# Fitting a minibinder to a putative pre-16S rRNA nuclease

An isoleucine sits on a loop of this bacterial protein, a putative pre-16S rRNA nuclease, with a leucine next door and a glutamate on a nearby helix. Our 64-residue minibinder starts with its second and third helices laid against that patch. Every structure and outcome here is computed rather than measured.

The target sequence: MRYNKEKAMGRVLALDIGERRIGVAVSDETGILAQPLAVIQRQSAARDAERVAQLAREHGAETVVVGLPITLRGEQAQAAEKVQAFVSQLRNVLELPIVLTDERLSTVEADRRMREADVRRGERRQSVDAVAAALILERYLSRRLAGTHGSEENIP

The starting binder: QETEKELRRKYYEKLAKLAKKLVERGDPPFKKTYKELKKRAKNASGITEEQFIRRKERLEAVLQ

Backbone model:
Amino acid sequence: MRYNKEKAMGRVLALDIGERRIGVAVSDETGILAQPLAVIQRQSAARDAERVAQLAREHGAETVVVGLPITLRGEQAQAAEKVQAFVSQLRNVLELPIVLTDERLSTVEADRRMREADVRRGERRQSVDAVAAALILERYLSRRLAGTHGSEENIP
Amino acid sequence: QETEKELRRKYYEKLAKLAKKLVERGDPPFKKTYKELKKRAKNASGITEEQFIRRKERLEAVLQ
């Protein structure tokens, strides 16, 4: 920080976009901490996108990161297409940069994190989605700092 | 459970110490991060070893 990097820091909102729910996580302004924030019960692409935009505004997010389920199998290619379709809707209502990250989250990993977080049974489904978003965010934040690639490291 | 709380406290204390170096270097955005890390240390807030390592590496990368 001895030179001006245009404040590469800033709050980041991460999304784990599923069929029925969207998990949401948020960082602190320096990109050191990531935490689960919310779970959106999906209704329609337009309403869901407005809810994401509302959360981004409420928490002062400067970037949105979306997990893209990259796969070698056909069923995950369909999931990626649905995520990209939602991102297109999100761009209609959100003026922030949207970064797609190739994340391969398994149900096993999300469940493991849930057990470590000691989540109650009645709230587990919602917490799982938000925890998955937090994992996406954790990895993005580390990659951003370790990434040696120009423009995408600095959040406009 | 006492041992796990102490480990979580120590993780956050180590992160706070790194953030303090950034505050002392004159990096104003890290003042809020430092305060939050101290708060989490006091509360023994949840943190896994993997989260600690990733967060420590991010702080260390900024320090360099």
């Amino acid at each position: 920080m001895r030179y001006n990097k245009e404040k590469a820091m800033g709050r980041v909102l991460a999304l784990d976009i599923g069929e029925r729910r969207i998990g949401v996580a948020v960082s602190d302004e320096t990109g050191i901490l990531a935490q689960p924030l919310a779970v959106i019960q999906r209704q329609s692409a337009a309403r869901d996108a407005e809810r994401v935009a509302q959360l981004a505004r409420e928490h002062g997010a400067e970037t949105v990161v979306v997990g893209l389920p990259i796969t070698l199998r056909g069923e995950q290619a369909q999931a990626a297409e649905k995520v990209q379709a939602f991102v297109s809707q999100l761009r209609n209502v959100l003026e922030l940069p949207i970064v797609l990250t190739d994340e391969r989250l398994s149900t096993v990993e999300a469940d493991r994190r849930m057990r470590e977080a000691d989540v109650r049974r009645g709230e587990r489904r919602q917490s799982v989605d938000a925890v998955a978003a937090a994992l996406i965010l954790e990895r993005y934040l580390s990659r951003r700092l370790a990434g040696t690639h120009g423009s995408e490291e600095n959040i406009p | 459970q006492e041992t796990e709380k102490e480990l979580r406290r120590k993780y956050y204390e180590k992160l706070a110490k790194l953030a303090k170096k950034l505050v002392e270097r004159g990096d104003p955005p890290f003042k809020k991060t430092y305060k939050e890390l101290k708060k989490r240390a006091k509360n023994a807030s949840g943190i896994t070893e993997e989260q600690f390592i990733r967060r420590k590496e991010r702080l260390e990368a900024v320090l360099q």

Each mutant is compared with the parent sequence, meaning the best design so far. Replacements are always in the binder, and they carry forward only when a mutant becomes the new parent.

## 1. T48S, R55Y and R58M

In silico, T48S, R55Y and R58M should sharply lower affinity for the target. No reliable complex emerges. The binder's T48 has no steady contact, but both arginines form salt bridges with target E138 and hydrogen-bond to the target backbone: R55 at A34, and R58 at G31, I32 and E138. Losing that charged network is the likely cost, though the replacements are not separated.

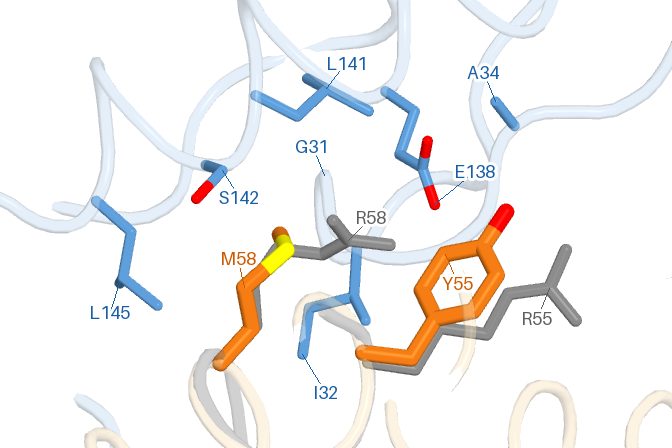
R58M and R55Y near target I32, A34 and E138, with old side chains gray, new ones orange and target residues blue. Each close-up shows one of several predicted models, with close polar atoms joined by dashes; the text counts only contacts that most of the models share.

## 2. L37Q and L59V

Consider L37Q with L59V, a pair predicted to worsen binding greatly. The parent's leucines rest against target L33 and I32, respectively. Glutamine is polar and valine is shorter, so either could spoil this hydrophobic cover, and the mutant finds no convincing pose.

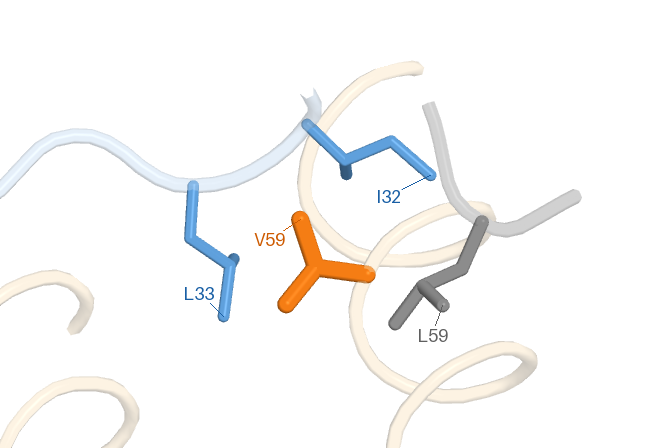
L59V beside target I32 and L33.

## 3. R54Q and R55D

With R54Q and R55D, the modelled binder appears to bind far less tightly, and its placement becomes uncertain. Removing R54 ought to ease repulsion from target R139. However, R55D puts a negative charge where the salt bridge to target E138 was, which plausibly outweighs any relief.

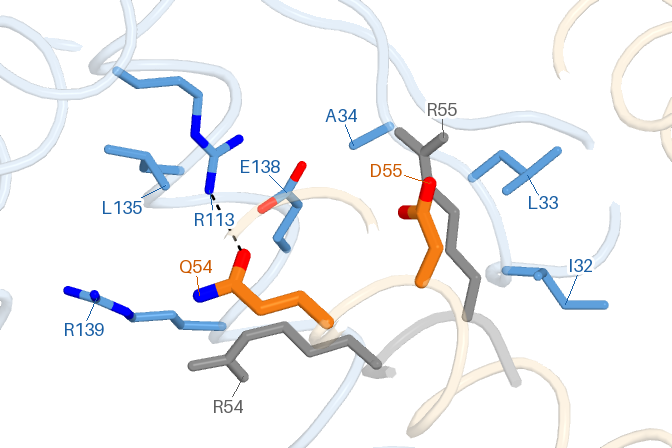
R55D and R54Q with target A34, E138 and R139.

## 4. F30Y and K32I

In silico, F30Y and K32I should weaken affinity considerably. The binder's F30 lies against target T30 and I32, while its K32 only grazes target E29. No dependable pose remains. Tyrosine's hydroxyl may fit poorly where the plain ring sits, but K32I could also contribute.

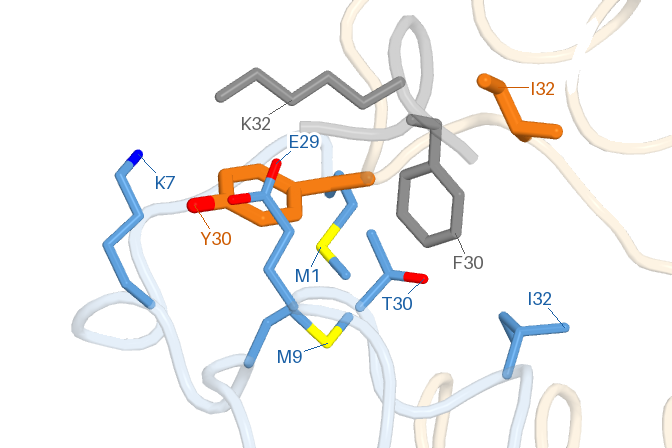
F30Y and K32I, overlaid on the parent's pose, near target E29, T30 and I32.

## 5. R40Y

Consider R40Y, which makes predicted binding much worse by itself. R40, on the binder's second helix, leans on target L33 and hydrogen-bonds to target Q35. The tyrosine mutant has no settled pose, suggesting that a rigid ring cannot supply arginine's flexible reach and polar tip.

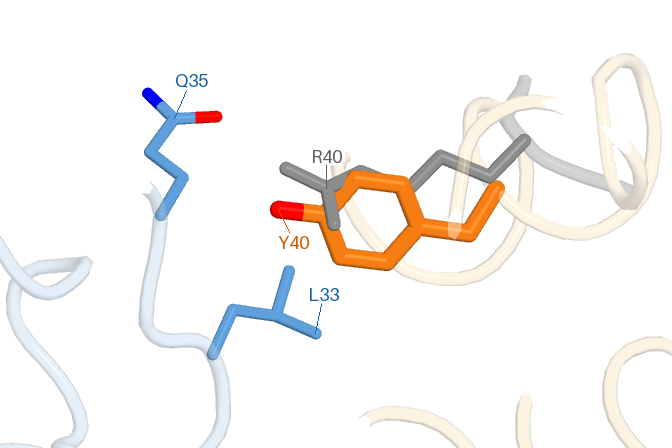
R40Y, overlaid on the parent's pose, beside target L33 and Q35.

## 6. P29E and A61K

With P29E and A61K, the binder is predicted to bind more tightly. The proline only brushes target E29 and T30, whereas the glutamate lies against target K5 and M9 and forms a salt bridge with K5. The new lysine adds glancing contact with target Y3, L145 and A146, where alanine had nothing steady.

The salt bridge is the likeliest benefit, although neither replacement is tested alone, and binder R25 now sits near the like-charged target R2. This mutant becomes the parent sequence.

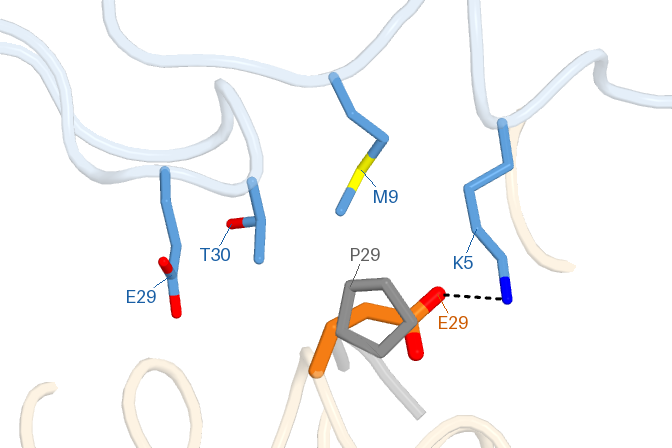
P29E among target K5, M9, E29 and T30.

## 7. R25Y, E29G and R55Y

In silico, R25Y, E29G and R55Y should cut affinity steeply. R25Y removes the positive charge near target R2, but the other two give up salt bridges to target K5 and E138. Glycine may also loosen the second helix. Any of these losses could explain why no clear complex forms.

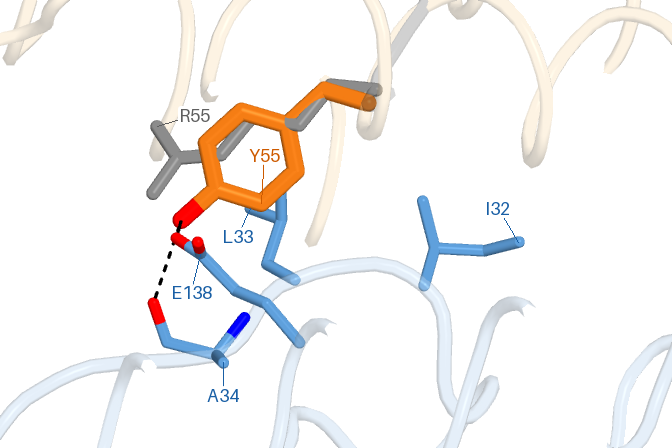
R55Y near target L33, A34 and E138.

## 8. F30H

Consider F30H, which is expected to damage binding badly. Histidine keeps a ring at this second-helix position but is smaller and more polar, and the mutant has no trustworthy pose. Taken with the earlier tyrosine mutant, this suggests that target T30 and I32 prefer a wholly nonpolar ring.

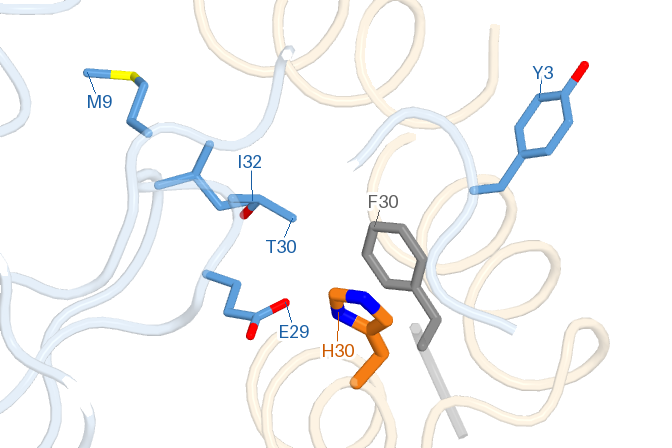
F30H near target M9, T30 and I32.

## 9. E29W

With E29W, the binder appears in the prediction to bind much less tightly, and it no longer docks convincingly. Tryptophan offers ample surface for target M9 but cannot keep the salt bridge to target K5. Charge, or a slimmer shape, seems to matter more here than bulk.

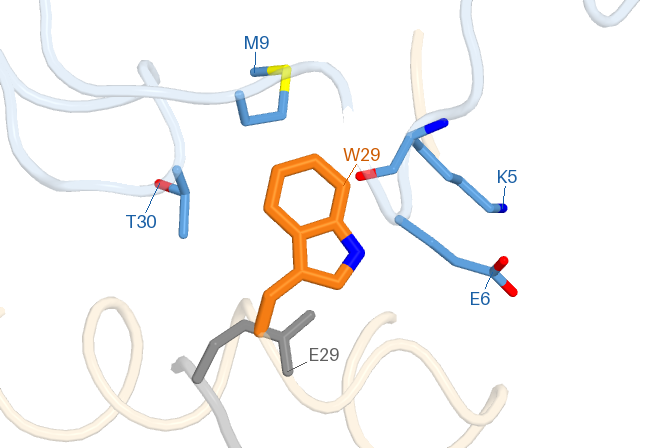
E29W beside target K5 and M9.

## 10. L37I

In silico, L37I should raise affinity for the target. Both side chains touch target L33, but the surroundings shift: binder T33 gains contact with L33, binder R55 loses it, and binder K61 settles against target L145. Isoleucine branches closer to the backbone, which may seat the helices better while keeping the position hydrophobic. This mutant is the new parent sequence.

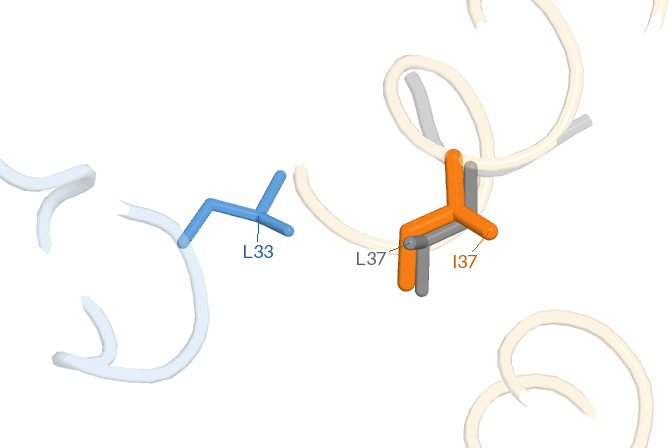
L37I against target L33.

## 11. Q51R

Consider Q51R, for which computed binding worsens greatly. At this third-helix position, glutamine and arginine both lie against target E138, and the new charge gains no salt bridge. Binder R55 even recovers its contact with target L33, so the contacts do not explain the drop. Crowding a third arginine around E138 is one possibility.

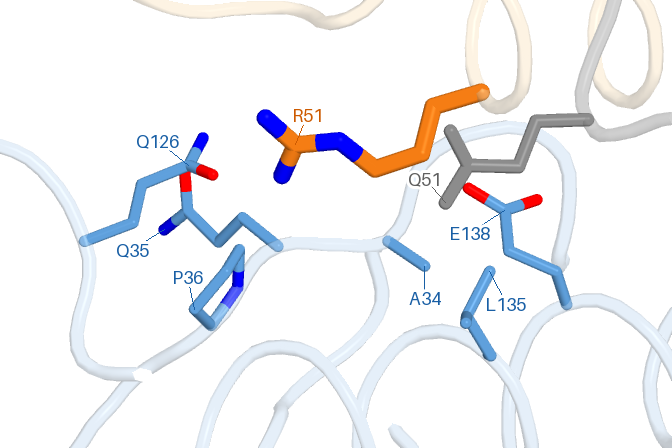
Q51R near target Q35, L135 and E138.

## 12. E29N and G46K

With E29N and G46K, the binder is expected to hold the target far less tightly, and no firm pose is found. In the parent, E29 now hydrogen-bonds to target Y3 as well as pairing with target K5, and neutral asparagine cannot keep that salt bridge. G46 has no steady target contact, but replacing a loop glycine might strain the binder's fold.

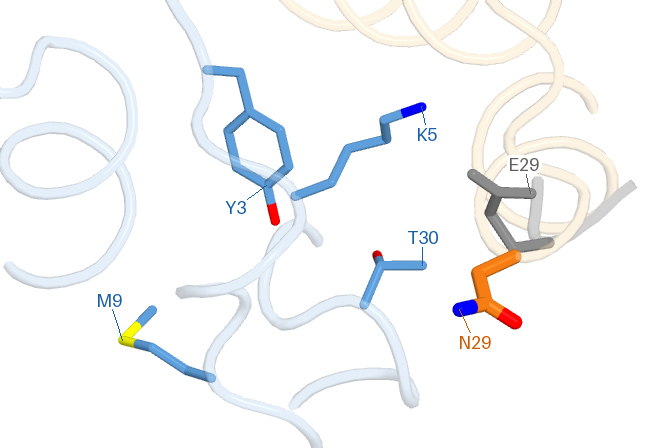
E29N near target Y3, K5 and M9.

## 13. E50Y, Q51H and V62T

In silico, E50Y, Q51H and V62T should lower affinity by a wide margin. The tyrosine reaches target R113 and L135, where the parent's E50 has no steady contact, and histidine keeps glutamine's contact with target E138. However, V62 rests on target Y3 and L145, while the more polar threonine only skims target I32 and L145. Binder E29 also loses target M9. These losses may outweigh the added contact, but the cause is not isolated.

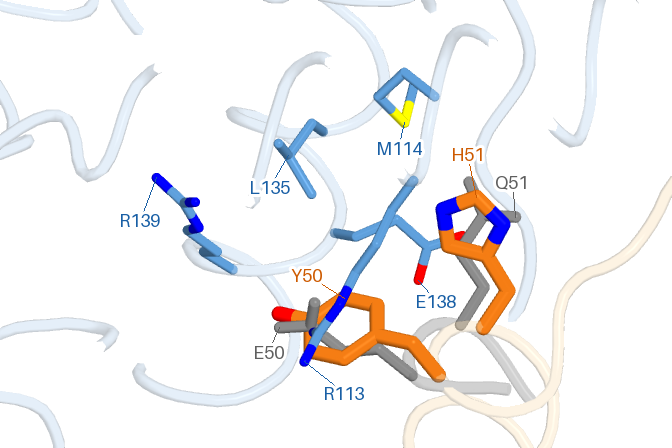
Q51H and E50Y with target R113, L135 and E138.

## 14. R58S and K61F

Consider R58S with K61F, a combination predicted to impair binding severely. Beyond its salt bridge and backbone hydrogen bonds, R58 hydrogen-bonds to target S142 and nestles against target I32, L141 and L145. Serine is too short to span all that. Phenylalanine might suit L145, which K61 touches, but without a credible pose its effect is unknown.

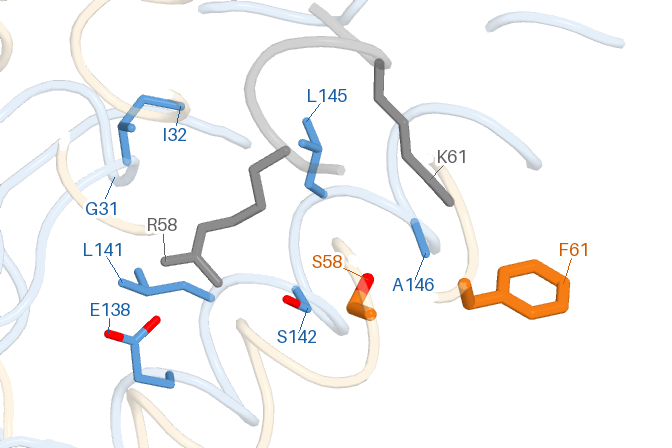
R58S and K61F, overlaid on the parent's pose, near target I32, E138, S142 and L145.

## 15. Q64L

With Q64L, the modelled binder appears to bind much more weakly, with no well-defined pose. This last residue of the binder makes only faint contact with target M1, R2 and H149, which does not account for so large an effect.

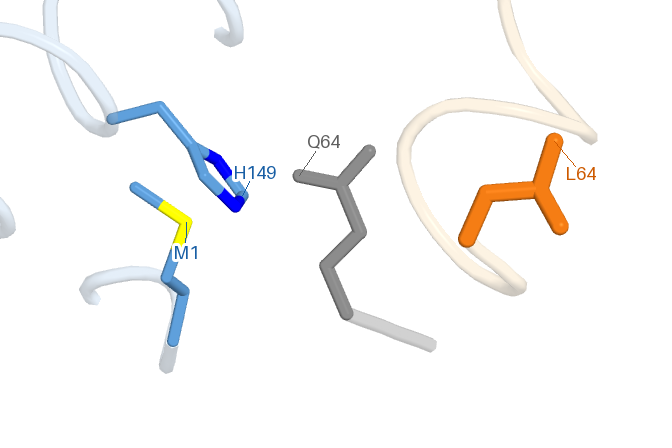
Q64L, overlaid on the parent's pose, near target M1 and H149.

## 16. T48M, R55V and R58N

In silico, T48M, R55V and R58N should reduce affinity drastically. The parent's T48, in a loop, now touches target R113. The more probable trouble is that valine and asparagine lack the length and charge to bridge to target E138. The complex again becomes unreliable.

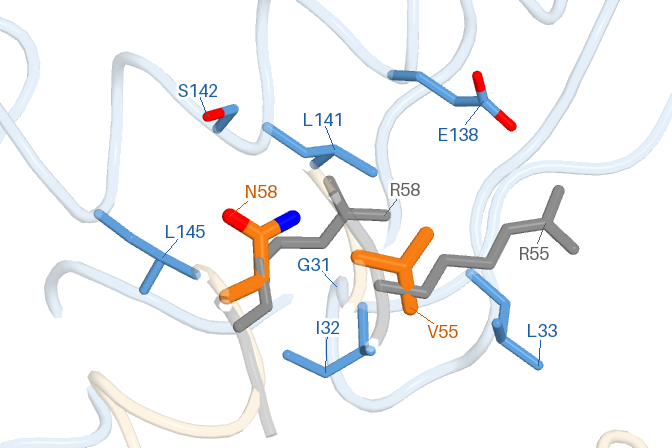
R58N and R55V near target I32, L33 and E138.

## 17. D27E, Q51A and K61V

Consider D27E, Q51A and K61V, which together are predicted to improve binding. The longer acid at loop position 27 keeps aspartate's salt bridge to target K5. Alanine largely withdraws from target E138, perhaps leaving more room for the binder's arginines. Valine keeps a hydrophobic contact with target L145, though K61's backbone hydrogen bond to target H149 is lost. No single replacement can take the credit, and all three carry forward.

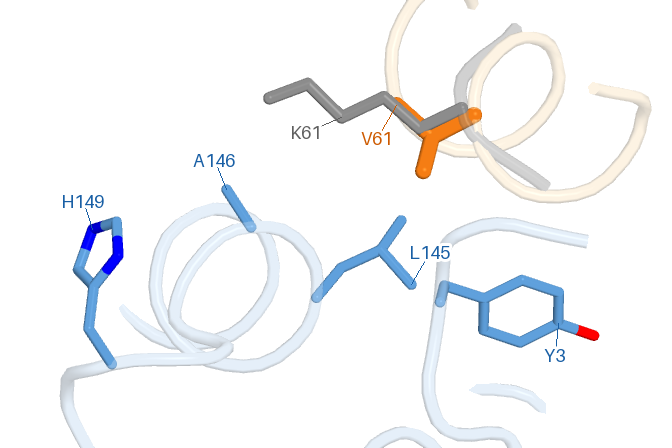
K61V near target Y3, L145 and H149.

## What this target wants

The best design is mutant 17, which differs from the start by D27E, P29E, L37I, Q51A and A61V. It is predicted to bind far better than the starting binder, with a confidently modelled interface.

The final sequence: QETEKELRRKYYEKLAKLAKKLVERGEPEFKKTYKEIKKRAKNASGITEEAFIRRKERLEVVLQ

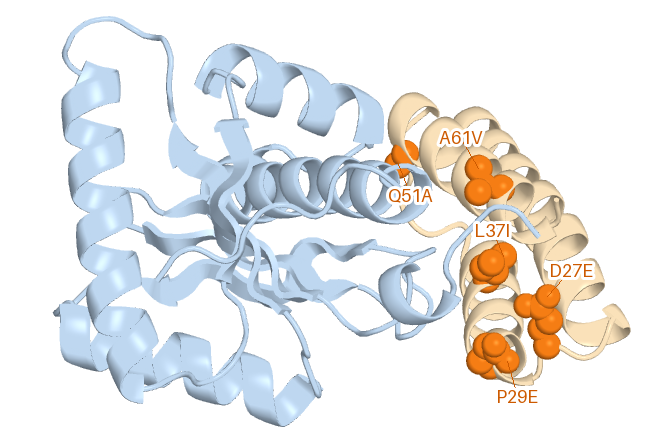
The final complex, with the target pale blue, the binder pale orange and side chains that differ from the start as orange spheres.

The predictions favor arginines at binder positions 55 and 58, where they pair with target E138 and hydrogen-bond to the target's loop backbone. Every mutant lacking either fares much worse, though neither is replaced alone. Arginine is also preferred over tyrosine at 40, facing target Q35.

Around those charges, the models favor hydrophobic cover: the binder's F30 and L59 on target I32, I37 on target L33, and V61 and V62 on target L145. Binder T33 adds hydrogen bonds to target D28 and T30, and acids at binder positions 27 and 29 pair with target K5.

The predictions argue against polar rings at binder position 30, uncharged side chains at 29, arginine at 51 and leucine at 64. They also caution against making 37 or 62 polar, although those replacements are only tested alongside others.